The starting design is a 67-residue minibinder that lays two helices against a bacterial 5'-deoxynucleotidase. Nothing here is measured: every structure and outcome is a computed prediction.

Target: MKVSEIVDFLSYAGRLKGLKRTGWVLRGVPEPETVAEHTYRTALISYLLATLIGNVDREKVLRIALVHDLAEGLIGDLPLEAKRYAKIDEISAFNDIPGLPEEFLNDFKEFQERSTEEAMIVRAADKIDLLLQVLDYEKSLGTRLDEFWENMDNRVDFDFHPIIKEIVEEIERRRDA

Starting design: SWLRRRAKYIRKYAREAKRQYQYDKRNANPKSKLDRRLLKVAKIQYKAAKLFYREALAEYREALRAQ

Co-folded model of the target and the binder:
């Protein structure tokens, strides 16, 4: 791999630092988090969960977490409401990332398919990060964002391990406190 | 009201998306596959932001009419 291709990839990845999460924009958050900020805490939660759960490949968990939103620089961060409108092909976008290591595409496919325990941990971490962010924004906006809590009622991602359920229940308890 | 503030922040986002699209349109290297793809993304984001603002305004205006 040429050094120029490496720098192209790293420069592309840097775009996530400026890509705002439009789900928060649509709910009136004045300074919404970026995709990179979401990815950072998702990776931290993923690593913590992998450590607590055990018997998983922690490096693979971190790889999946770091790459799971990487294609958003070529898709845009569209809310679920708009994705059906735009006919988004995430695999095609991932393949167009300049200098992309081939292993990262496989990590993304595992995330999409929930095909491994490592991927399921990252799926849970992704939603835990979302709920924690919803708590913060509800407080700062002075309003309830029930839609995000109702979408999380699809509890398949939280059923993977009891510690995940316990974490989600504590987050829910803090919302109601 | 919250609906008015929401429309205001979406409008701000739409103006930022427009500026990014206009900048990319002026500065994209047509021989760069990456630059062409990123210009397409900026256009899509700007169009989506306009739609979101139009919908936010409509919701706010409907709430005013119902008062």
């Amino acid at each position: 791999m040429k050094v120029s291709e490496i720098v192209d990839f790293l420069s592309y990845a840097g775009r996530l630092k400026g890509l705002k999460r439009t789900g928060w924009v649509l709910r009136g958050v004045p300074e919404p988090e970026t995709v990179a900020e979401h990815t950072y805490r998702t990776a931290l939660i993923s690593y913590l969960l992998a450590t607590l759960i055990g018997n998983v490949d922690r490096e693979k968990v971190l790889r999946i977490a770091l790459v799971h939103d990487l294609a958003e620089g070529l898709i845009g961060d569209l809310p679920l409401e708009a994705k059906r409108y735009a006919k988004i092909d995430e695999i095609s976008a991932f393949n167009d990332i300049p200098g992309l290591p081939e292993e990262f595409l496989n990590d993304f496919k595992e995330f999409q398919e929930r095909s491994t325990e490592e991927a399921m941990i990252v799926r849970a971490a992704d939603k835990i990060d979302l709920l924690l962010q919803v708590l913060d924004y509800e407080k700062s906006l002075g309003t309830r964002l029930d839609e995000f809590w109702e979408n999380m009622d699809n509890r398949v991602d939280f059923d993977f391990h009891p510690i995940i359920k316990e974490i989600v229940e504590e987050i829910e308890r803090r919302r109601d406190a | 009201s919250w609906l008015r503030r929401r429309a205001k922040y979406i409008r701000k986002y739409a103006r930022e998306a427009k500026r990014q699209y206009q900048y990319d349109k002026r500065n994209a290297n047509p021989k760069s596959k990456l630059d062409r793809r990123l210009l397409k993304v900026a256009k899509i984001q700007y169009k989506a932001a306009k739609l979101f603002y139009r919908e936010a305004l409509a919701e706010y205006r409907e709430a005013l009419r119902a008062q």

The binder's helix 1 runs along the target's T22 to E31 stretch. Helix 2 covers the target's L74 and I75, and reaches back to L26 through its own F52. Each step alters the parent, meaning the best design so far.

## Step 1: I10->F

Does I10->F raise predicted binding?

Result: It doesn't; it lowers it sharply. In the parent, this helix 1 isoleucine rests against the target's V25 and L26. The variant has no reliable pose, perhaps because a rigid ring is too bulky here.

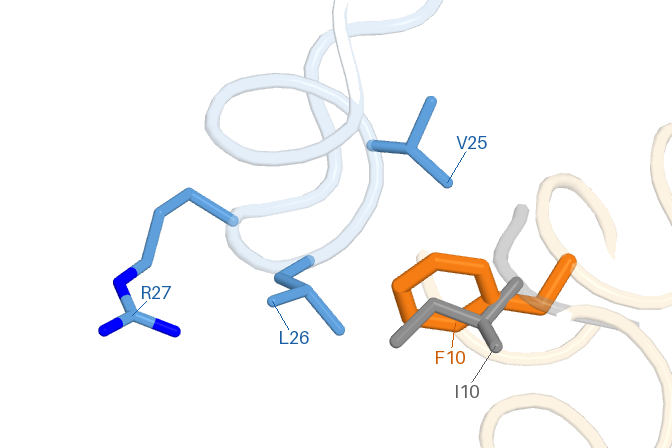
I10->F near the target's V25, L26 and R27, with the old side chain gray, the new one orange and target residues blue. The close-ups each come from a single predicted structure, whose polar contacts are dashed; the description keeps to bonds found in a majority of the models.

## Step 2: R6->Y + L38->T

If R6->Y + L38->T were built, would it outbind the parent?

Result: Probably not; it is predicted to fall far short. R6 in helix 1 hydrogen-bonds to the target's L26 backbone and touches G28, while L38 in helix 2 meets the target's R15 and L74. With both replaced, no convincing complex emerges, and either change could be responsible.

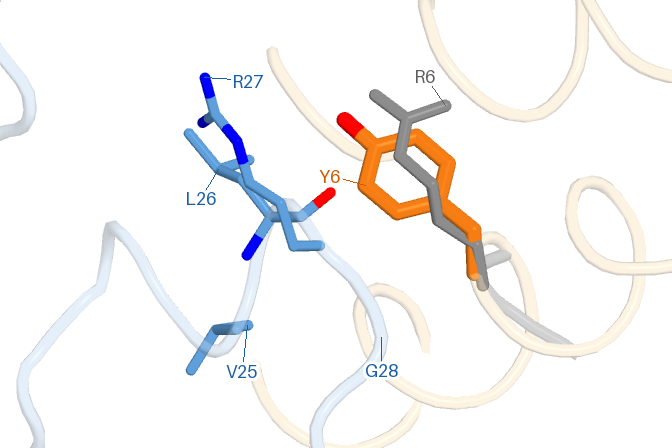
R6->Y laid onto the parent's pose, beside target residues V25 to G28.

## Step 3: V41->T

True or false: V41->T strengthens binding?

Result: True, predicted binding improves, and this becomes the parent. The helix 2 valine makes only nonpolar contact with the target's L74 and I75. Threonine is similar in shape and still touches L74, but also hydrogen-bonds to its backbone, a likely source of the gain. Elsewhere, the binder's D24 forms a salt bridge with the target's R15, and the binder's Y13 and L38 reach the target's K20 and Y12, respectively.

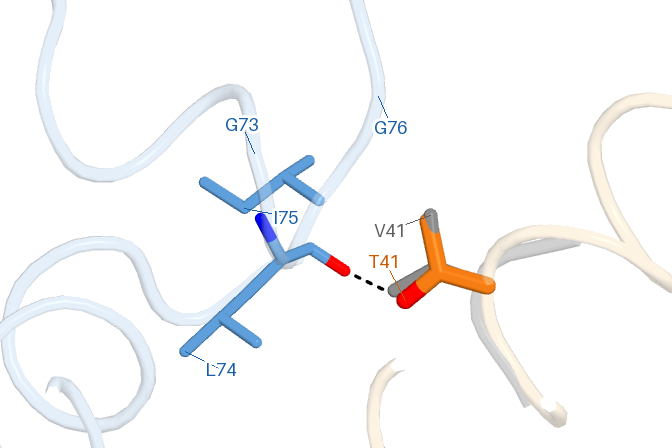
V41->T beside target residues G73 to G76.

## Step 4: Y13->M

Which label fits Y13->M: beneficial, detrimental or neutral?

Result: Detrimental, with a large predicted loss. The helix 1 tyrosine lies against the target's K20 and V25. Methionine leaves the binder without a dependable pose, suggesting that a flexible, nonpolar chain cannot stand in for this polar-tipped ring.

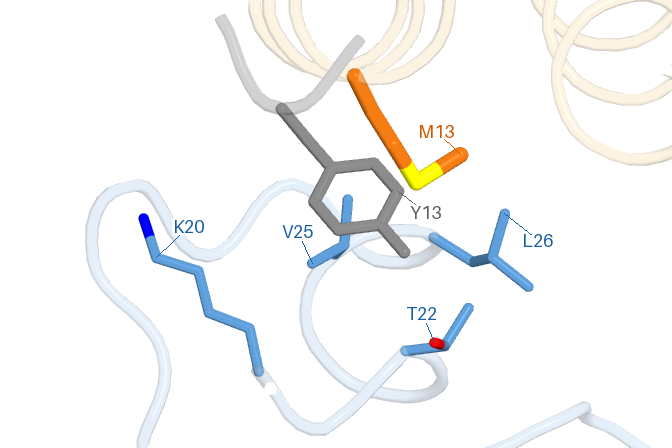
Y13->M near the target's K20, T22, V25 and L26.

## Step 5: W2->Y

Should W2->Y count as a gain-of-binding variant?

Result: Yes, it gains predicted binding and is carried forward. At the start of helix 1, tryptophan simply leans on the target's R27. Tyrosine hydrogen-bonds to the R27 backbone and contacts the target's T143, so a smaller ring bearing a hydroxyl seems to suit this edge.

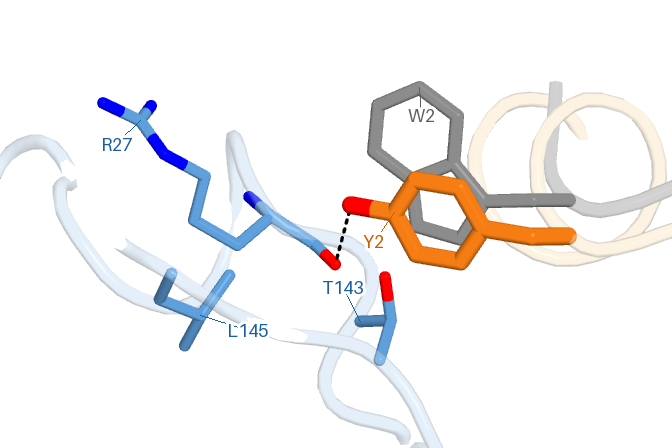
W2->Y with the target's R27, T143 and L145.

## Step 6: L38->Y + F52->W

Is binding lower or higher after L38->Y + F52->W?

Result: Higher, in the prediction, and both changes join the parent. Y38 keeps leucine's contacts with the target's R15 and L74 and adds Y12. W52 keeps phenylalanine's contacts with the target's L26 and P79 and adds T22 and V25, while the binder's I10 loses touch with V25. The larger helix 2 side chains plausibly cover more surface, but neither can be credited alone.

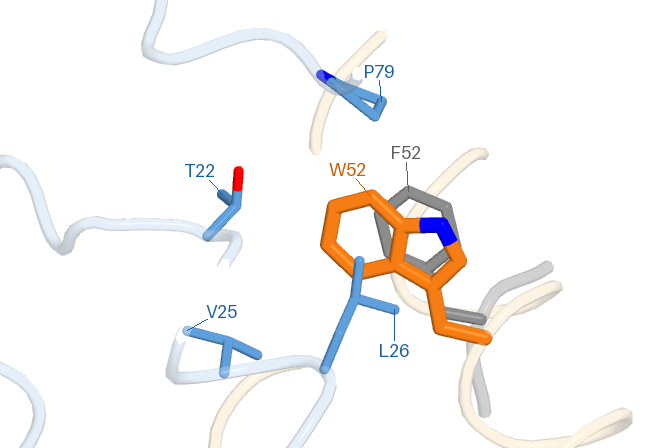
F52->W among the target's T22, V25, L26 and P79.

## Step 7: Y9->H

Does Y9->H raise predicted binding?

Result: It doesn't; binding is flat, and Y9 stays. Both rings lie on the target's G28 and P30, so this loop appears to accept either from helix 1.

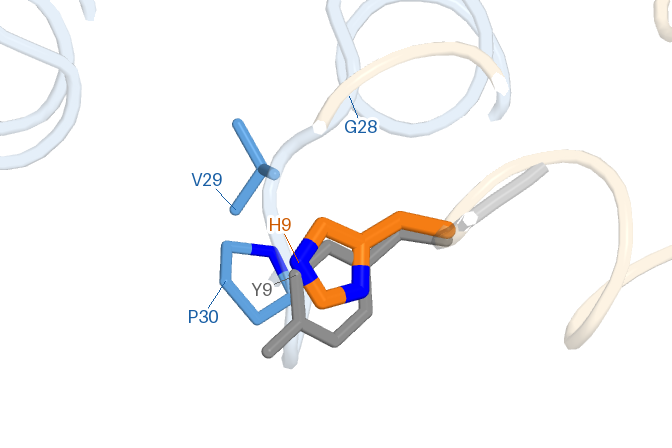
Y9->H against the target's G28, V29 and P30.

## Step 8: K18->R

Would a K18->R variant beat the parent at binding?

Result: Probably not; they are predicted to be even, and K18 remains. The change preserves the positive charge, and neither side chain makes lasting contact with the target from this helix 1 position.

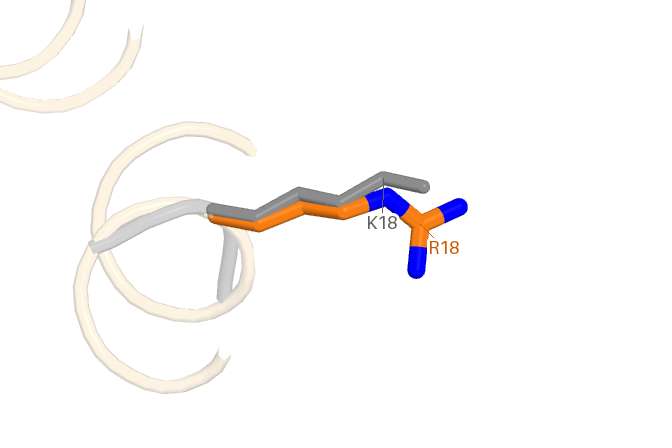
K18->R, with no target residue near enough to draw.

## Step 9: I10->F

True or false: I10->F strengthens binding in the current parent?

Result: False; predicted binding gets much weaker. I10 now touches only the target's L26, yet phenylalanine again yields no trustworthy pose. Losing the V25 contact has apparently not made room for a ring.

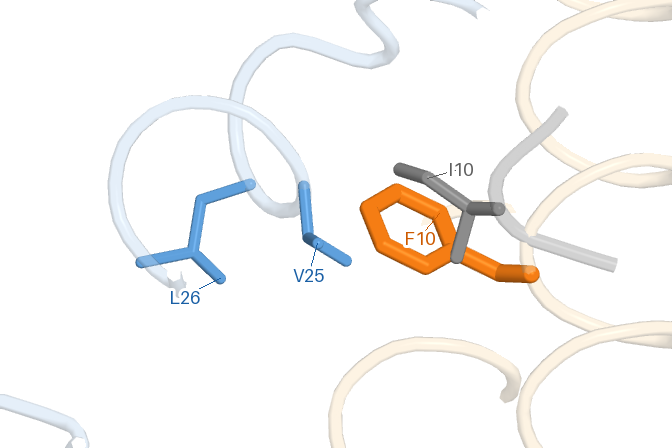
I10->F beside the target's V25 and L26.

## Step 10: K8->Y

Is K8->Y beneficial, detrimental or neutral?

Result: Neutral, as modelled, so K8 stays. Neither lysine nor tyrosine steadily engages the target from this spot on helix 1, leaving the added ring little to do.

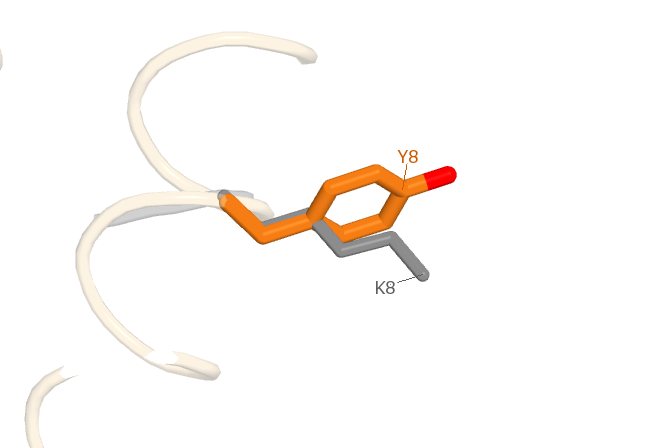
K8->Y, too far from the target for any of its residues to appear.

## Step 11: Y13->W

Is Y13->W a gain-of-binding variant?

Result: No, it loses predicted binding and is dropped. Tryptophan keeps tyrosine's contact with the target's V25 but misses K20. The binder's Y38 also leaves the target's Y12, although the binder's R37 gains a hydrogen bond to the target's S92. Taken with the methionine result, this suggests that hydrophobic bulk alone is not enough at position 13.

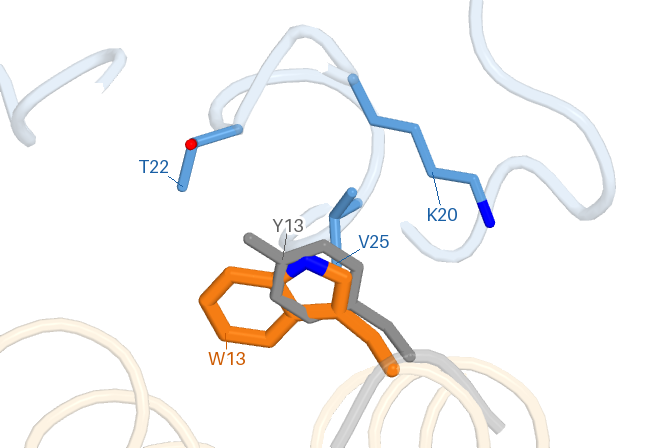
Y13->W near the target's K20, T22 and V25.

## Step 12: R6->H

Does R6->H leave binding lower or higher?

Result: Far lower, by prediction. Arginine hydrogen-bonds to the target's L26 backbone and lies along R27 and G28, whereas the histidine variant finds no credible pose. Arginine's reach and hydrogen-bond donors probably matter, which would also fit the loss in step 2.

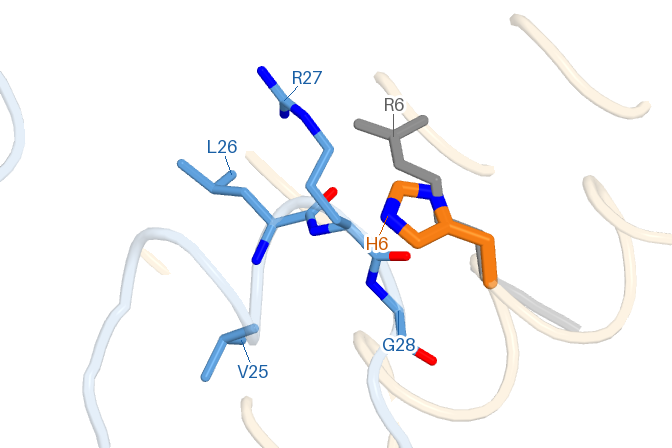
R6->H laid onto the parent's pose, next to target residues V25 to G28.

## Step 13: Y13->E + R37->Q

Does Y13->E + R37->Q raise predicted binding?

Result: It doesn't; it lowers it, and the parent stands. E13 keeps tyrosine's contacts with the target's K20 and V25 and adds a salt bridge to K20. In helix 2, R37 bridges to the target's D89 and D96 and touches L74 and A93, but neutral Q37 retains only L74. The binder's K12 also comes near the like-charged target K20, and the binder's Y2 picks up the target's L141. The lost bridges may outweigh the new one, though the two changes cannot be separated.

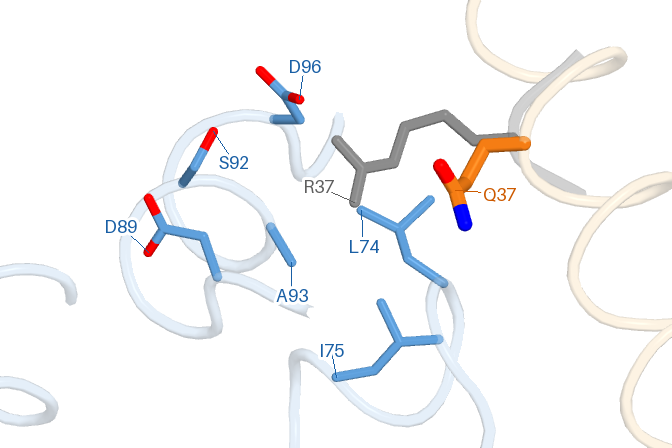
R37->Q with the target's L74, D89, A93 and D96.

## Step 14: A48->L

If built, would A48->L bind better than the parent?

Result: Probably not; the two are predicted to be level, and A48 is kept. This helix 2 alanine has no steady partner, while leucine reaches the target's A82. The binder's Y2 and I44 also gain the target's L141 and L78, respectively. The contacts do not explain why no benefit follows.

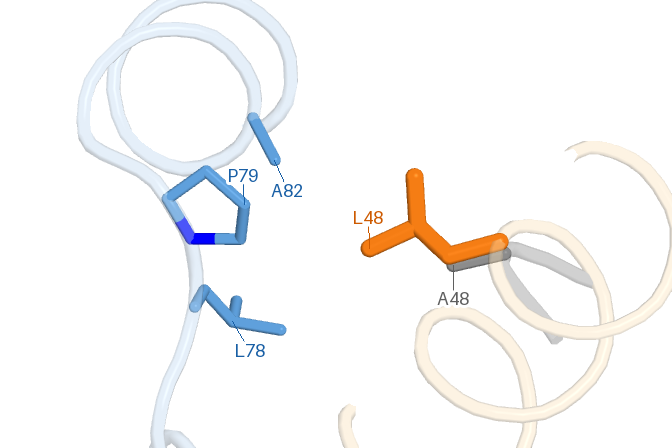
A48->L near the target's L78, P79 and A82.

## Step 15: K12->L

True or false: K12->L strengthens binding?

Result: False; predicted binding drops steeply. The helix 1 lysine forms a salt bridge with the target's E31, whereas leucine only grazes the target's V25, and the pose shifts. The binder's Y2 and R6 lose their hydrogen bonds to the target backbone, and Y2 leaves T143. R6 instead pairs with the target's E81, and the binder's Y9 meets the target's L26 and R27. The K12 bridge likely helps hold helix 1 in register.

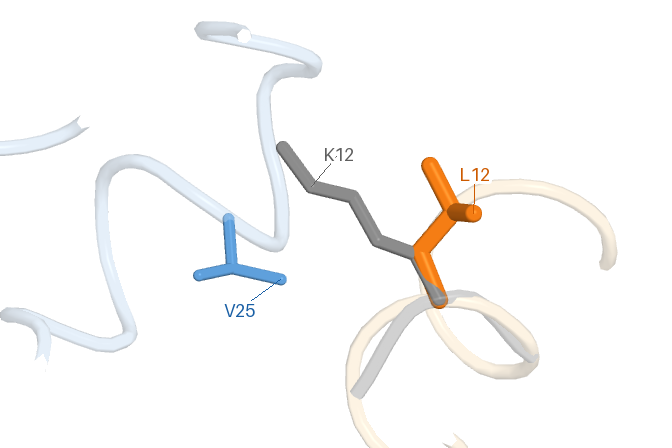
K12->L near the target's V25, with the old binder laid onto the new pose.

## What the target favors

The best design comes from step 6 and carries W2->Y + L38->Y + V41->T + F52->W. It is predicted to bind far better than the start, with a confidently modelled interface.

Final design: SYLRRRAKYIRKYAREAKRQYQYDKRNANPKSKLDRRYLKTAKIQYKAAKLWYREALAEYREALRAQ

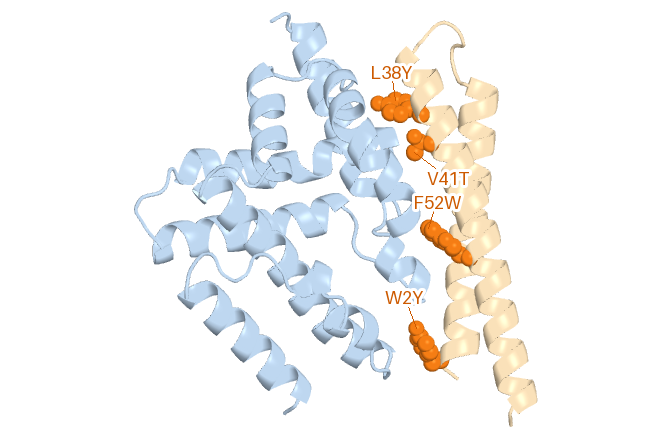
The final complex, target pale blue and binder pale orange, with changed side chains as orange spheres.

The predictions favor hydrogen bonds from the binder's Y2, R6 and T41 to the target backbone at R27, L26 and L74, respectively. Around the target's V25 and L26, they favor a compact isoleucine at binder position 10 and tyrosine at 13. Large aromatics at 38 and 52 help as a pair, and either tyrosine or histidine serves at 9.

Complementary charges complete the modelled interface: the binder's K12 faces the target's E31, E16 faces K20, and R37 faces D89 and D96. The changes tried at binder positions 8, 18 and 48 make little difference. The predictions argue against a ring at 10, methionine or tryptophan at 13, and giving up R6 or K12; removing the charge at 37 is also suspect.